# Tuning a minibinder against a Shewanella DUF4143 protein

The target is a DUF4143 domain-containing protein from Shewanella.

Target sequence: MDKWSFLATVLEDDGRISEAIATGAAWEIWMQVELMIACRRLGWSVARELPYPAPLERKRLDMMFSDGREKVALELKVESAQTSGDALMAKVEDDRHKLALYPQSPGLSRWLLVLGYSWPVRCAMEDLERQQPERVILRIRGGIAAMLWEI

Starting binder sequence: MSEIYEKYSQLSEKDQKIVREEIDEYLEEKEESGDIKKVRRILLKRAAQQLKDNKAPNPKLAMKVIRLVFSAL

Structure prediction before any mutation:
Amino acid sequence: MDKWSFLATVLEDDGRISEAIATGAAWEIWMQVELMIACRRLGWSVARELPYPAPLERKRLDMMFSDGREKVALELKVESAQTSGDALMAKVEDDRHKLALYPQSPGLSRWLLVLGYSWPVRCAMEDLERQQPERVILRIRGGIAAMLWEI
Amino acid sequence: MSEIYEKYSQLSEKDQKIVREEIDEYLEEKEESGDIKKVRRILLKRAAQQLKDNKAPNPKLAMKVIRLVFSAL
């Protein structure tokens, strides 16, 4: 799976994302569903809310998807009216540590996807991309910033 | 990280149950506490005592798994 093509898929309808943000609602679950639909349209298998393997089976992986040859374990975090700026970035760090505990295997990648829109979050994403350019990519479209962090 | 899963898989079913219970307790207490270092210390001592009280077949390996998880989370 190509990380840039994935981000293009994520941001394909940035206008709908902007509308979701404008509601002021918590929109993370909606975004998971939108991503599942987009991935299924590409012919990919997807599953949501998978348990981590024992002994961590109470932890849940937001999404797992596969193109038939490779798999991605994905954690998703979105900026919202309820969680913005530094609070978002703290939760992103928590999710990074959590995803690092998902077991590695051949053909499995572990991606942390972060969607944001505020100036502080965009600056934090740009800093992360600069600090770790081989692991972090960032794409901005229509005021929506999507950061993909390979863990 | 592979180390957590690899060592966990080497435990007996009895020891695996104790390990899961102690990890679950830590996750619950971690969410409630403002002093994560104190929570880790207390629950590590509790886990060691639980393994001893239940005459765990391999308490050293079980504690290794628990310590690895607590330090990672």

All structures and binding outcomes here are computed predictions, not measurements.

## The first two helices and the target's loops

Trial 1 makes S2N/D24N, in binder helices 1 and 2. The starting design has no reliable placement on the target, so the old contacts are unknown. The result is a large predicted gain, and this variant becomes the reference, the best design so far, on which new substitutions are made and judged. N2 hydrogen-bonds to the backbone of target Q104, while N24 rests against target R58. The amides may anchor the binder on two separate loops, though neither can be credited alone.

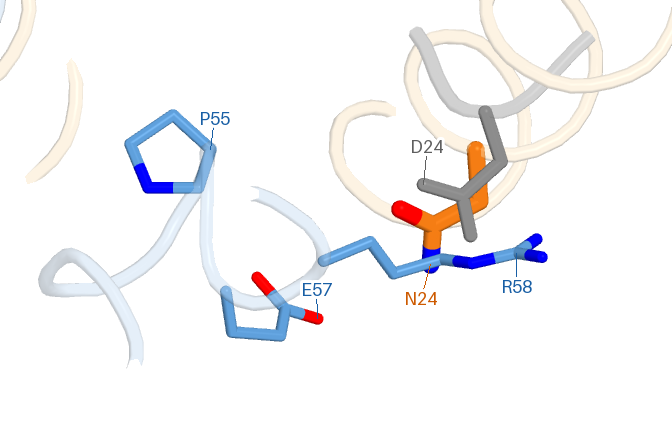
D24N near target P55, E57 and R58, with the old side chain gray, the new one orange and target residues blue. Here and below, any dashes link polar atoms that lie close in one sampled model; some don't hold up in repeat predictions, and the text doesn't count them.

Trial 2 tests Y8F/L27Y. Y8 in helix 1 lies against target A54 and P55, and L27 in helix 2 against target K59. The predicted effect is neutral, and the reference stays. F8 keeps the same partners, suggesting that the ring matters more than its hydroxyl. Y27 meets target R58 instead of K59, and binder L73 loses target L101.

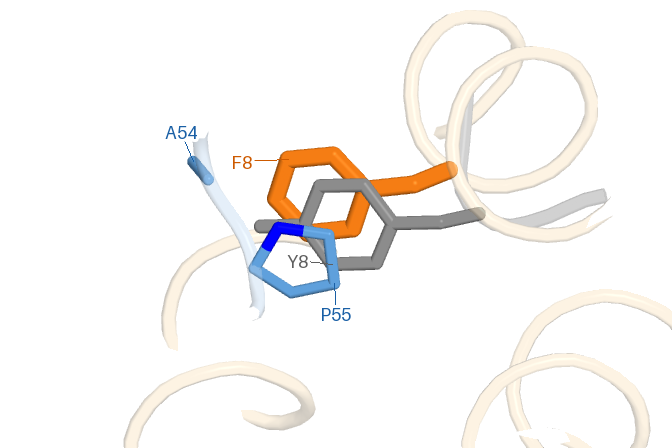
Y8F beside target A54 and P55.

Trial 3, Y8R/L27R, replaces the same two residues, which cover target A54, P55 and K59. It scores far below the reference, and the binder can no longer be placed reliably. Flexible, charged arginines probably suit neither the nonpolar alanine and proline nor the positive lysine.

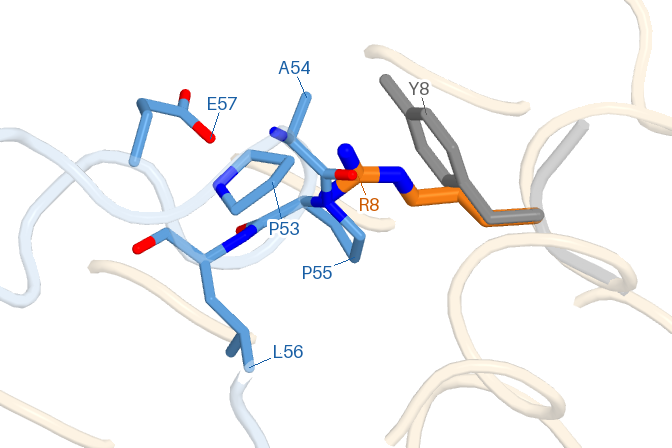
Y8R laid onto the reference pose, with target residues P53 through E57.

## Around the target's P55 and L101

In trial 4, I4L/L73G changes an isoleucine touching target P55 and the binder's C-terminal leucine, which touches target K59 and L101. The pair is expected to reduce affinity. L4 only grazes target P55 and L56, and G73 holds no lasting contact. Either the altered branching or the missing side chain could loosen the nonpolar packing.

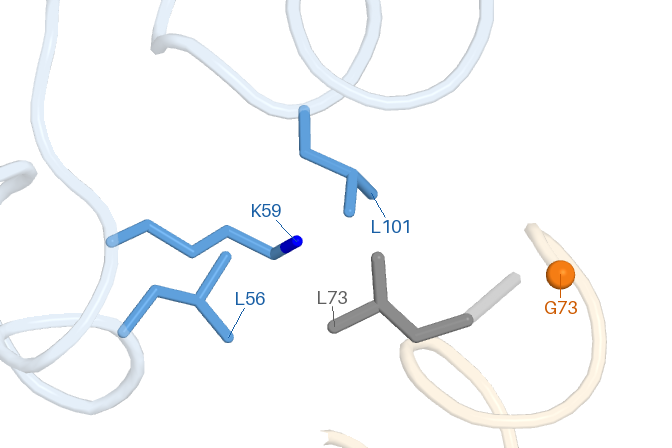
L73G with target L56, K59 and L101.

Trial 5 introduces R20V/A72G. R20 in helix 2 leans on target P55 and forms a salt bridge with target E57, while A72 in helix 4 meets target L101. The predicted effect is negative, and the binding mode becomes uncertain. Valine may be too short to replace arginine's contacts, and glycine may fray the helix end.

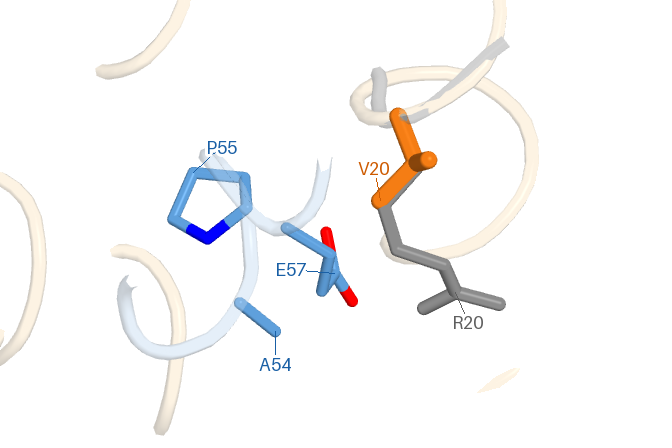
R20V near target A54, P55 and E57.

Trial 6 is Y5F/E28Q. Y5 in helix 1 nestles among target P53, A54, P55 and P103 and hydrogen-bonds to the backbone of target L101. E28 in helix 2 forms a salt bridge with target R58. A large predicted loss follows, with no dependable model of the complex. Both substitutions preserve shape, so the missing hydroxyl, the missing charge or both are the likely cause.

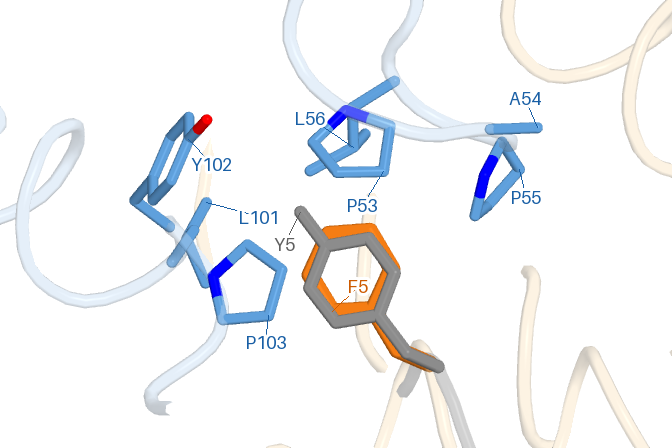
Y5F among target residues Y52 through L56 and L101 through P103.

Trial 7 makes E25N/V69A. E25 in helix 2 has no stable target partner, and V69 in helix 4 contacts target L56. The variant scores above the reference and replaces it. N25 stays free of the target, and A69 only brushes L56. Binder Y5 and L73 now reach that leucine, and the backbone of binder A72 hydrogen-bonds to target H97. In exchange, binder L27 leaves target K59, and binder A72 and L73 leave target L101. The smaller alanine may let the binder settle differently, although N25 could also contribute.

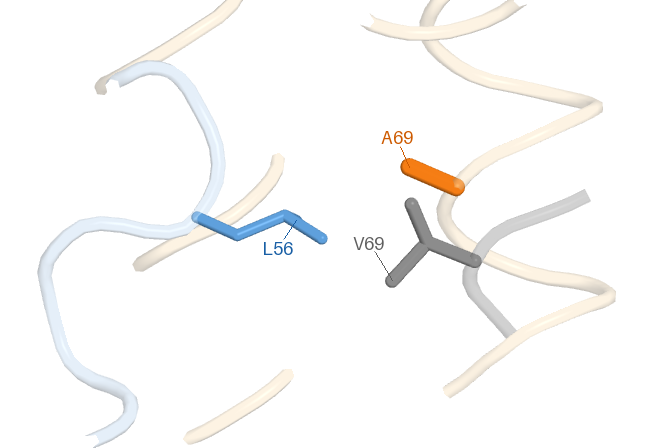
V69A next to target L56.

## The binder's N-terminus and helix 2

Trial 8 tries M1E/E28A. The binder's N-terminal M1 lies on target A100 and L101, and E28 pairs with target R58. The predicted effect is strongly negative, leaving the binder's position unresolved. As in trial 6, the acid at position 28 is gone, which points to its salt bridge, but a new charge beside nonpolar target residues may also hurt.

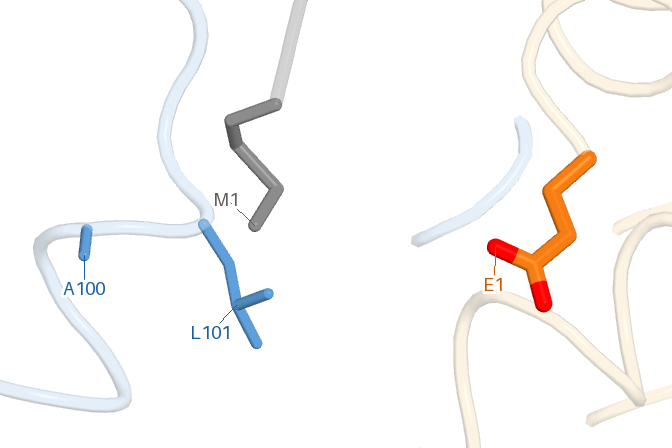
M1E laid onto the reference pose, beside target A100 and L101.

In trial 9, V19Y/A69R replaces binder residues in light contact with target P55 and L56, respectively. This is expected to reduce affinity greatly, and no trustworthy pose emerges. Light contact need not mean spare room: either larger side chain might crowd the target loop.

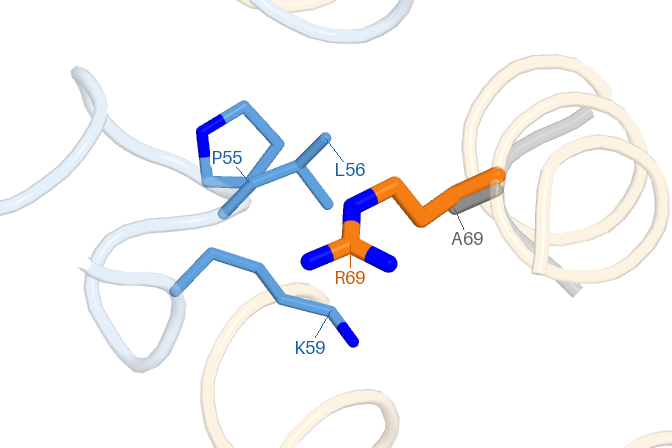
A69R laid onto the reference pose, with target P55, L56 and K59.

Trial 10, M1W/N24D, alters the methionine on target A100 and L101 and the asparagine on target R58. It brings a large predicted loss. Like the starting design, which also has D24, the variant lacks a reliable placement. This fits a preference for asparagine there, but the bulky tryptophan could equally be responsible.

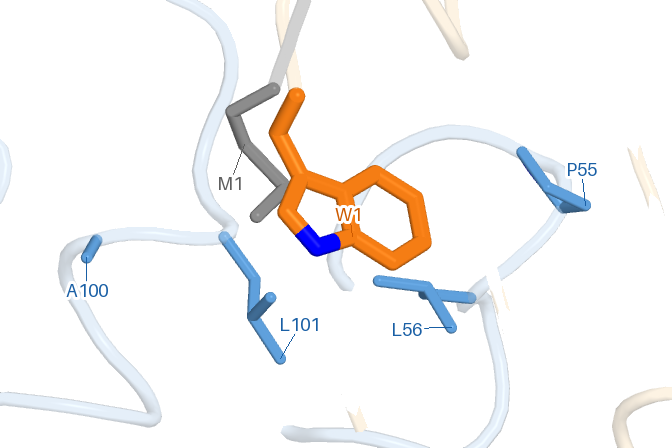
M1W with target P55, L56, A100 and L101.

Trial 11 tests M1R/R20K. M1 still contacts target A100 and L101, and R20 now rests against target P55 and E57. The variant scores below the reference. K20 keeps P55 and forms a salt bridge with E57, but R1 finds no stable partner, and binder A72 loses its hydrogen bond to target H97. Those losses may outweigh the charge pair.

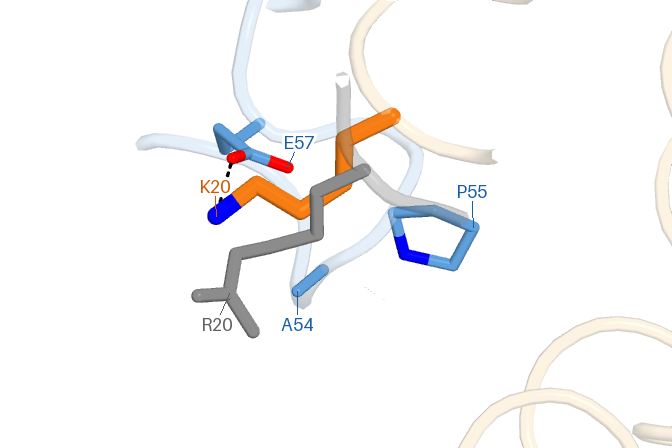
R20K near target A54, P55 and E57.

Trial 12 makes M1S/S9A, changing the same methionine on target A100 and L101 and a helix 1 serine with no regular target contact. The pair is expected to enhance affinity and is carried into the reference. S1 only skims target A100, and A9 remains unengaged, so the contacts do not explain the gain. Helix 1 may be steadier, since serine can cap a helix and alanine favors helical structure.

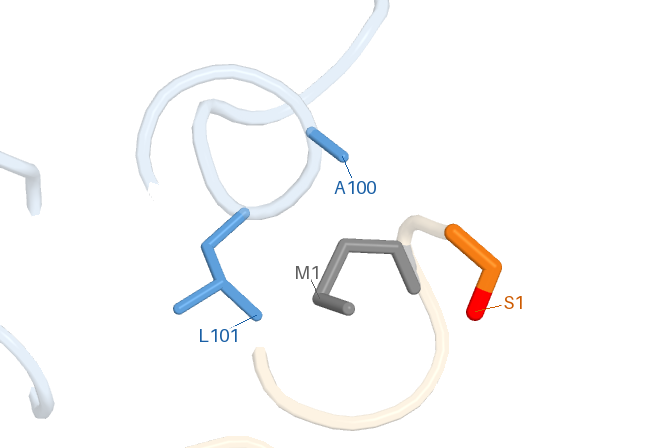
M1S beside target A100 and L101.

## Helix 1 and the target's L101 to Q104 stretch

Trial 13 introduces N2I/R20L. N2 sits against target P103 and Q104 and hydrogen-bonds to the Q104 backbone, while R20 in this reference contacts only target P55. The predicted loss is large, and the model cannot settle on a pose. Isoleucine's side chain cannot make the hydrogen bond, a plausible cause alongside the shorter, uncharged residue at position 20.

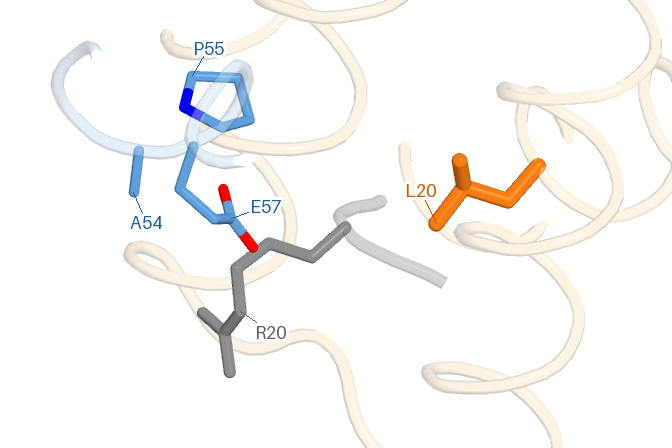
R20L laid onto the reference pose, near target A54, P55 and E57.

Trial 14, N2L/A69W, changes that same asparagine on target P103 and Q104, along with the alanine brushing target L56. It scores far below the reference. L2 disengages from the target. W69 presses on target P55 and L56 and binder L27 regains target K59, but binder I4 loses P55, and binder Y5 and I23 lose L56. The tryptophan seems to displace existing packing just as the polar anchor at position 2 disappears.

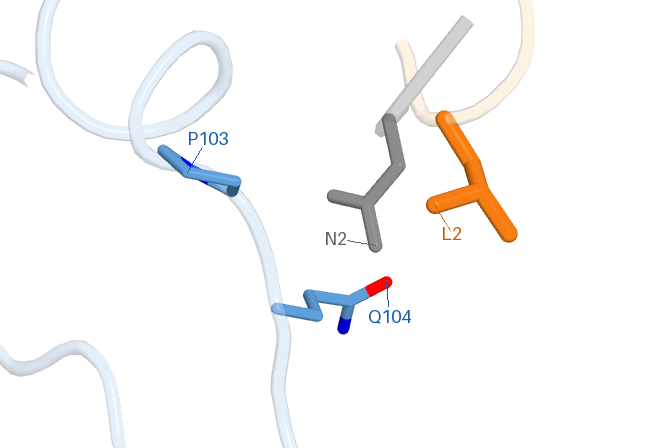
N2L with target P103 and Q104.

In trial 15, Y5W/Y8M replaces both tyrosines of helix 1. Y5 contacts target P53 through L56 and P103 and hydrogen-bonds to the target's L101 backbone, and Y8 covers target A54 and P55. The predicted effect is strongly negative, with no credible placement. Tryptophan probably cannot reproduce the fit and hydrogen bond of Y5, and methionine offers no flat ring to lay against proline.

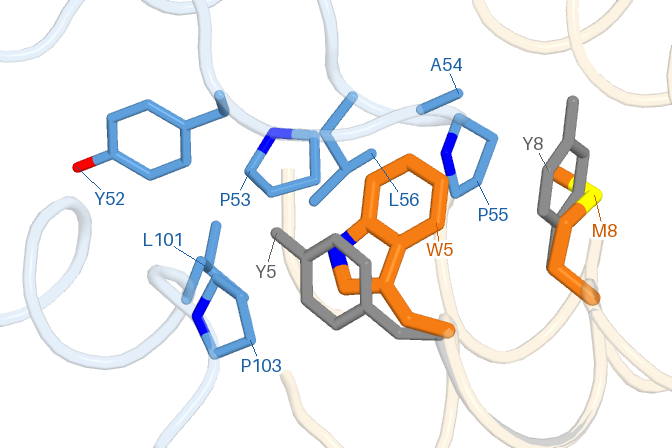
Y5W/Y8M laid onto the reference pose, with target Y52 through L56, L101 and P103.

## Along helix 2

Trial 16 is K17E/N54Q, in binder helices 2 and 3, where neither residue consistently touches the target. It scores about level with the reference, which is kept. The new side chains make no lasting contact either, which probably explains why even a charge reversal is tolerated.

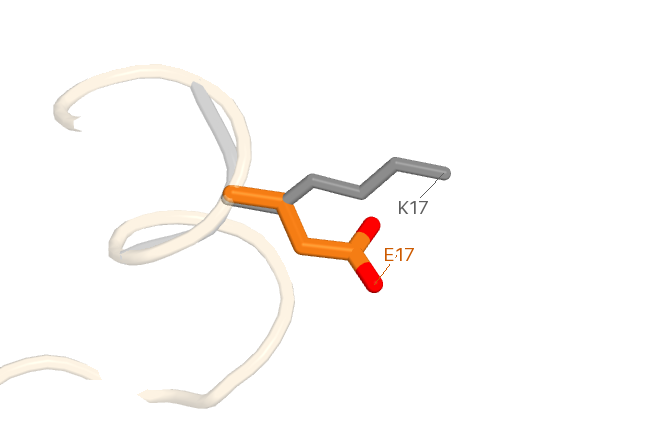
K17E, with no target residue close enough to be drawn.

Trial 17 tries R20K/N24W, at binder residues resting on target P55 and R58, respectively. The outcome is a predicted loss. K20 keeps P55 and adds packing and a salt bridge with target E57, while W24 still meets R58. These contacts do not account for the drop, but both trials containing K20 show that its salt bridge does not guarantee a gain.

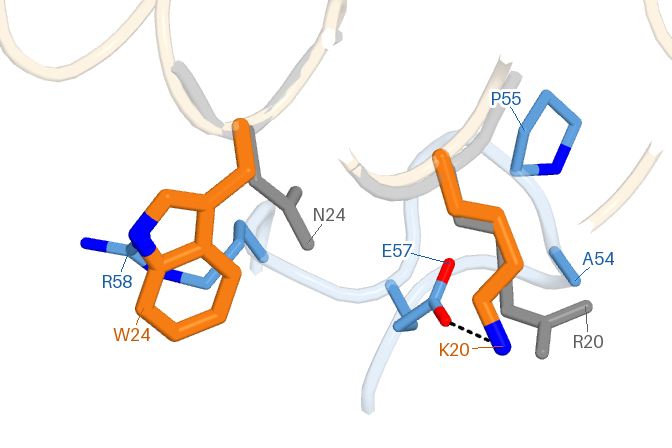
R20K/N24W with target A54, P55, E57 and R58.

Trial 18 makes N24D/E28K. Both old residues touch target R58, and E28 forms a salt bridge with it. The pair is expected to reduce affinity sharply. D24 takes over the salt bridge, while K28 loses touch with the target, perhaps repelled by the arginine. An acid at position 24 apparently cannot stand in for the combination of N24 and E28.

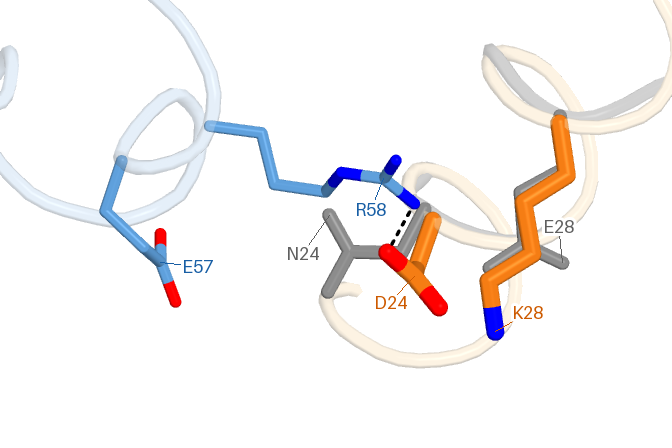
N24D/E28K beside target E57 and R58.

Trial 19 tests I4L/N24Q, where I4 contacts target P55 and N24 contacts target R58. The predicted effect is negative. Q24 keeps its partner and L4 reaches target P55 and L56, but binder Y5 and I23 both lose L56. Leucine may disturb its neighbors' packing, though the longer amide could share the blame.

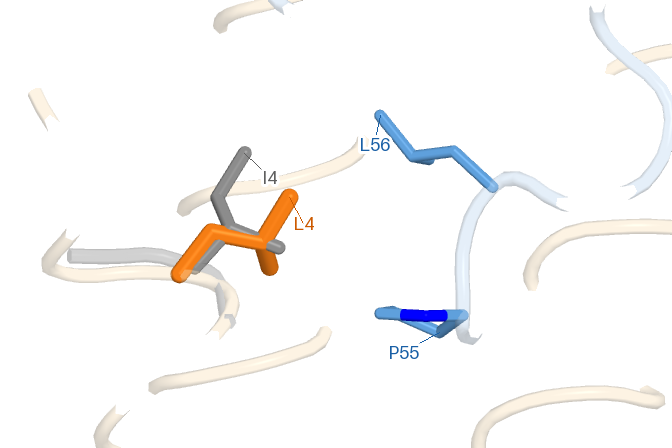
I4L near target P55 and L56.

## What this target wants from a binder

The best design comes from trial 12. It carries M1S/S2N/S9A/D24N/E25N/V69A, scores far above the start and has a confidently predicted interface.

Final binder sequence: SNEIYEKYAQLSEKDQKIVREEINNYLEEKEESGDIKKVRRILLKRAAQQLKDNKAPNPKLAMKVIRLAFSAL

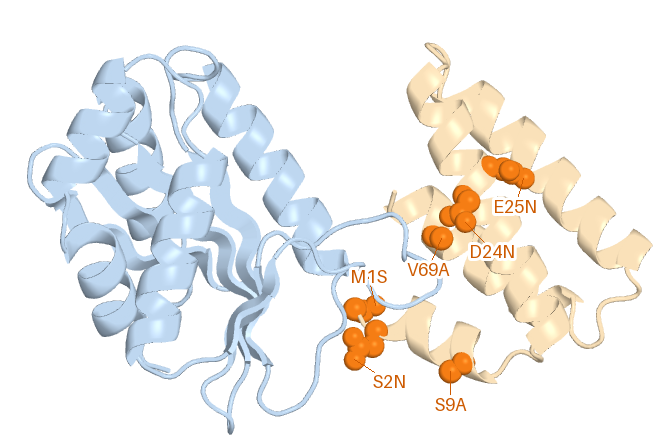
The whole final complex, with the target pale blue, the binder pale orange and side chains that differ from the start as orange spheres.

The predictions favor a nonpolar cluster around the target's P53 to L56 stretch, built from binder I4, Y5, Y8, I23 and L73, with R20 also resting on target P55. Because every trial changes two residues, the preferences at single positions are inferences. Position 5 appears to need tyrosine, for both packing and the hydrogen bond to the target's L101 backbone. Position 8 suits an aromatic ring, either tyrosine or phenylalanine.

On either side of this cluster, the predictions favor polar anchors: asparagine at binder position 2 for the backbone of target Q104, and asparagine at 24 with glutamate at 28 for target R58. Small residues fare best at binder positions 1 and 69.

They disfavor bulk at position 69, aliphatic side chains at 2, arginines at 8 and 27 together, and removal of the acid at 28. They also warn against taking an added contact as progress, since a new salt bridge or a large ring can come with a predicted loss.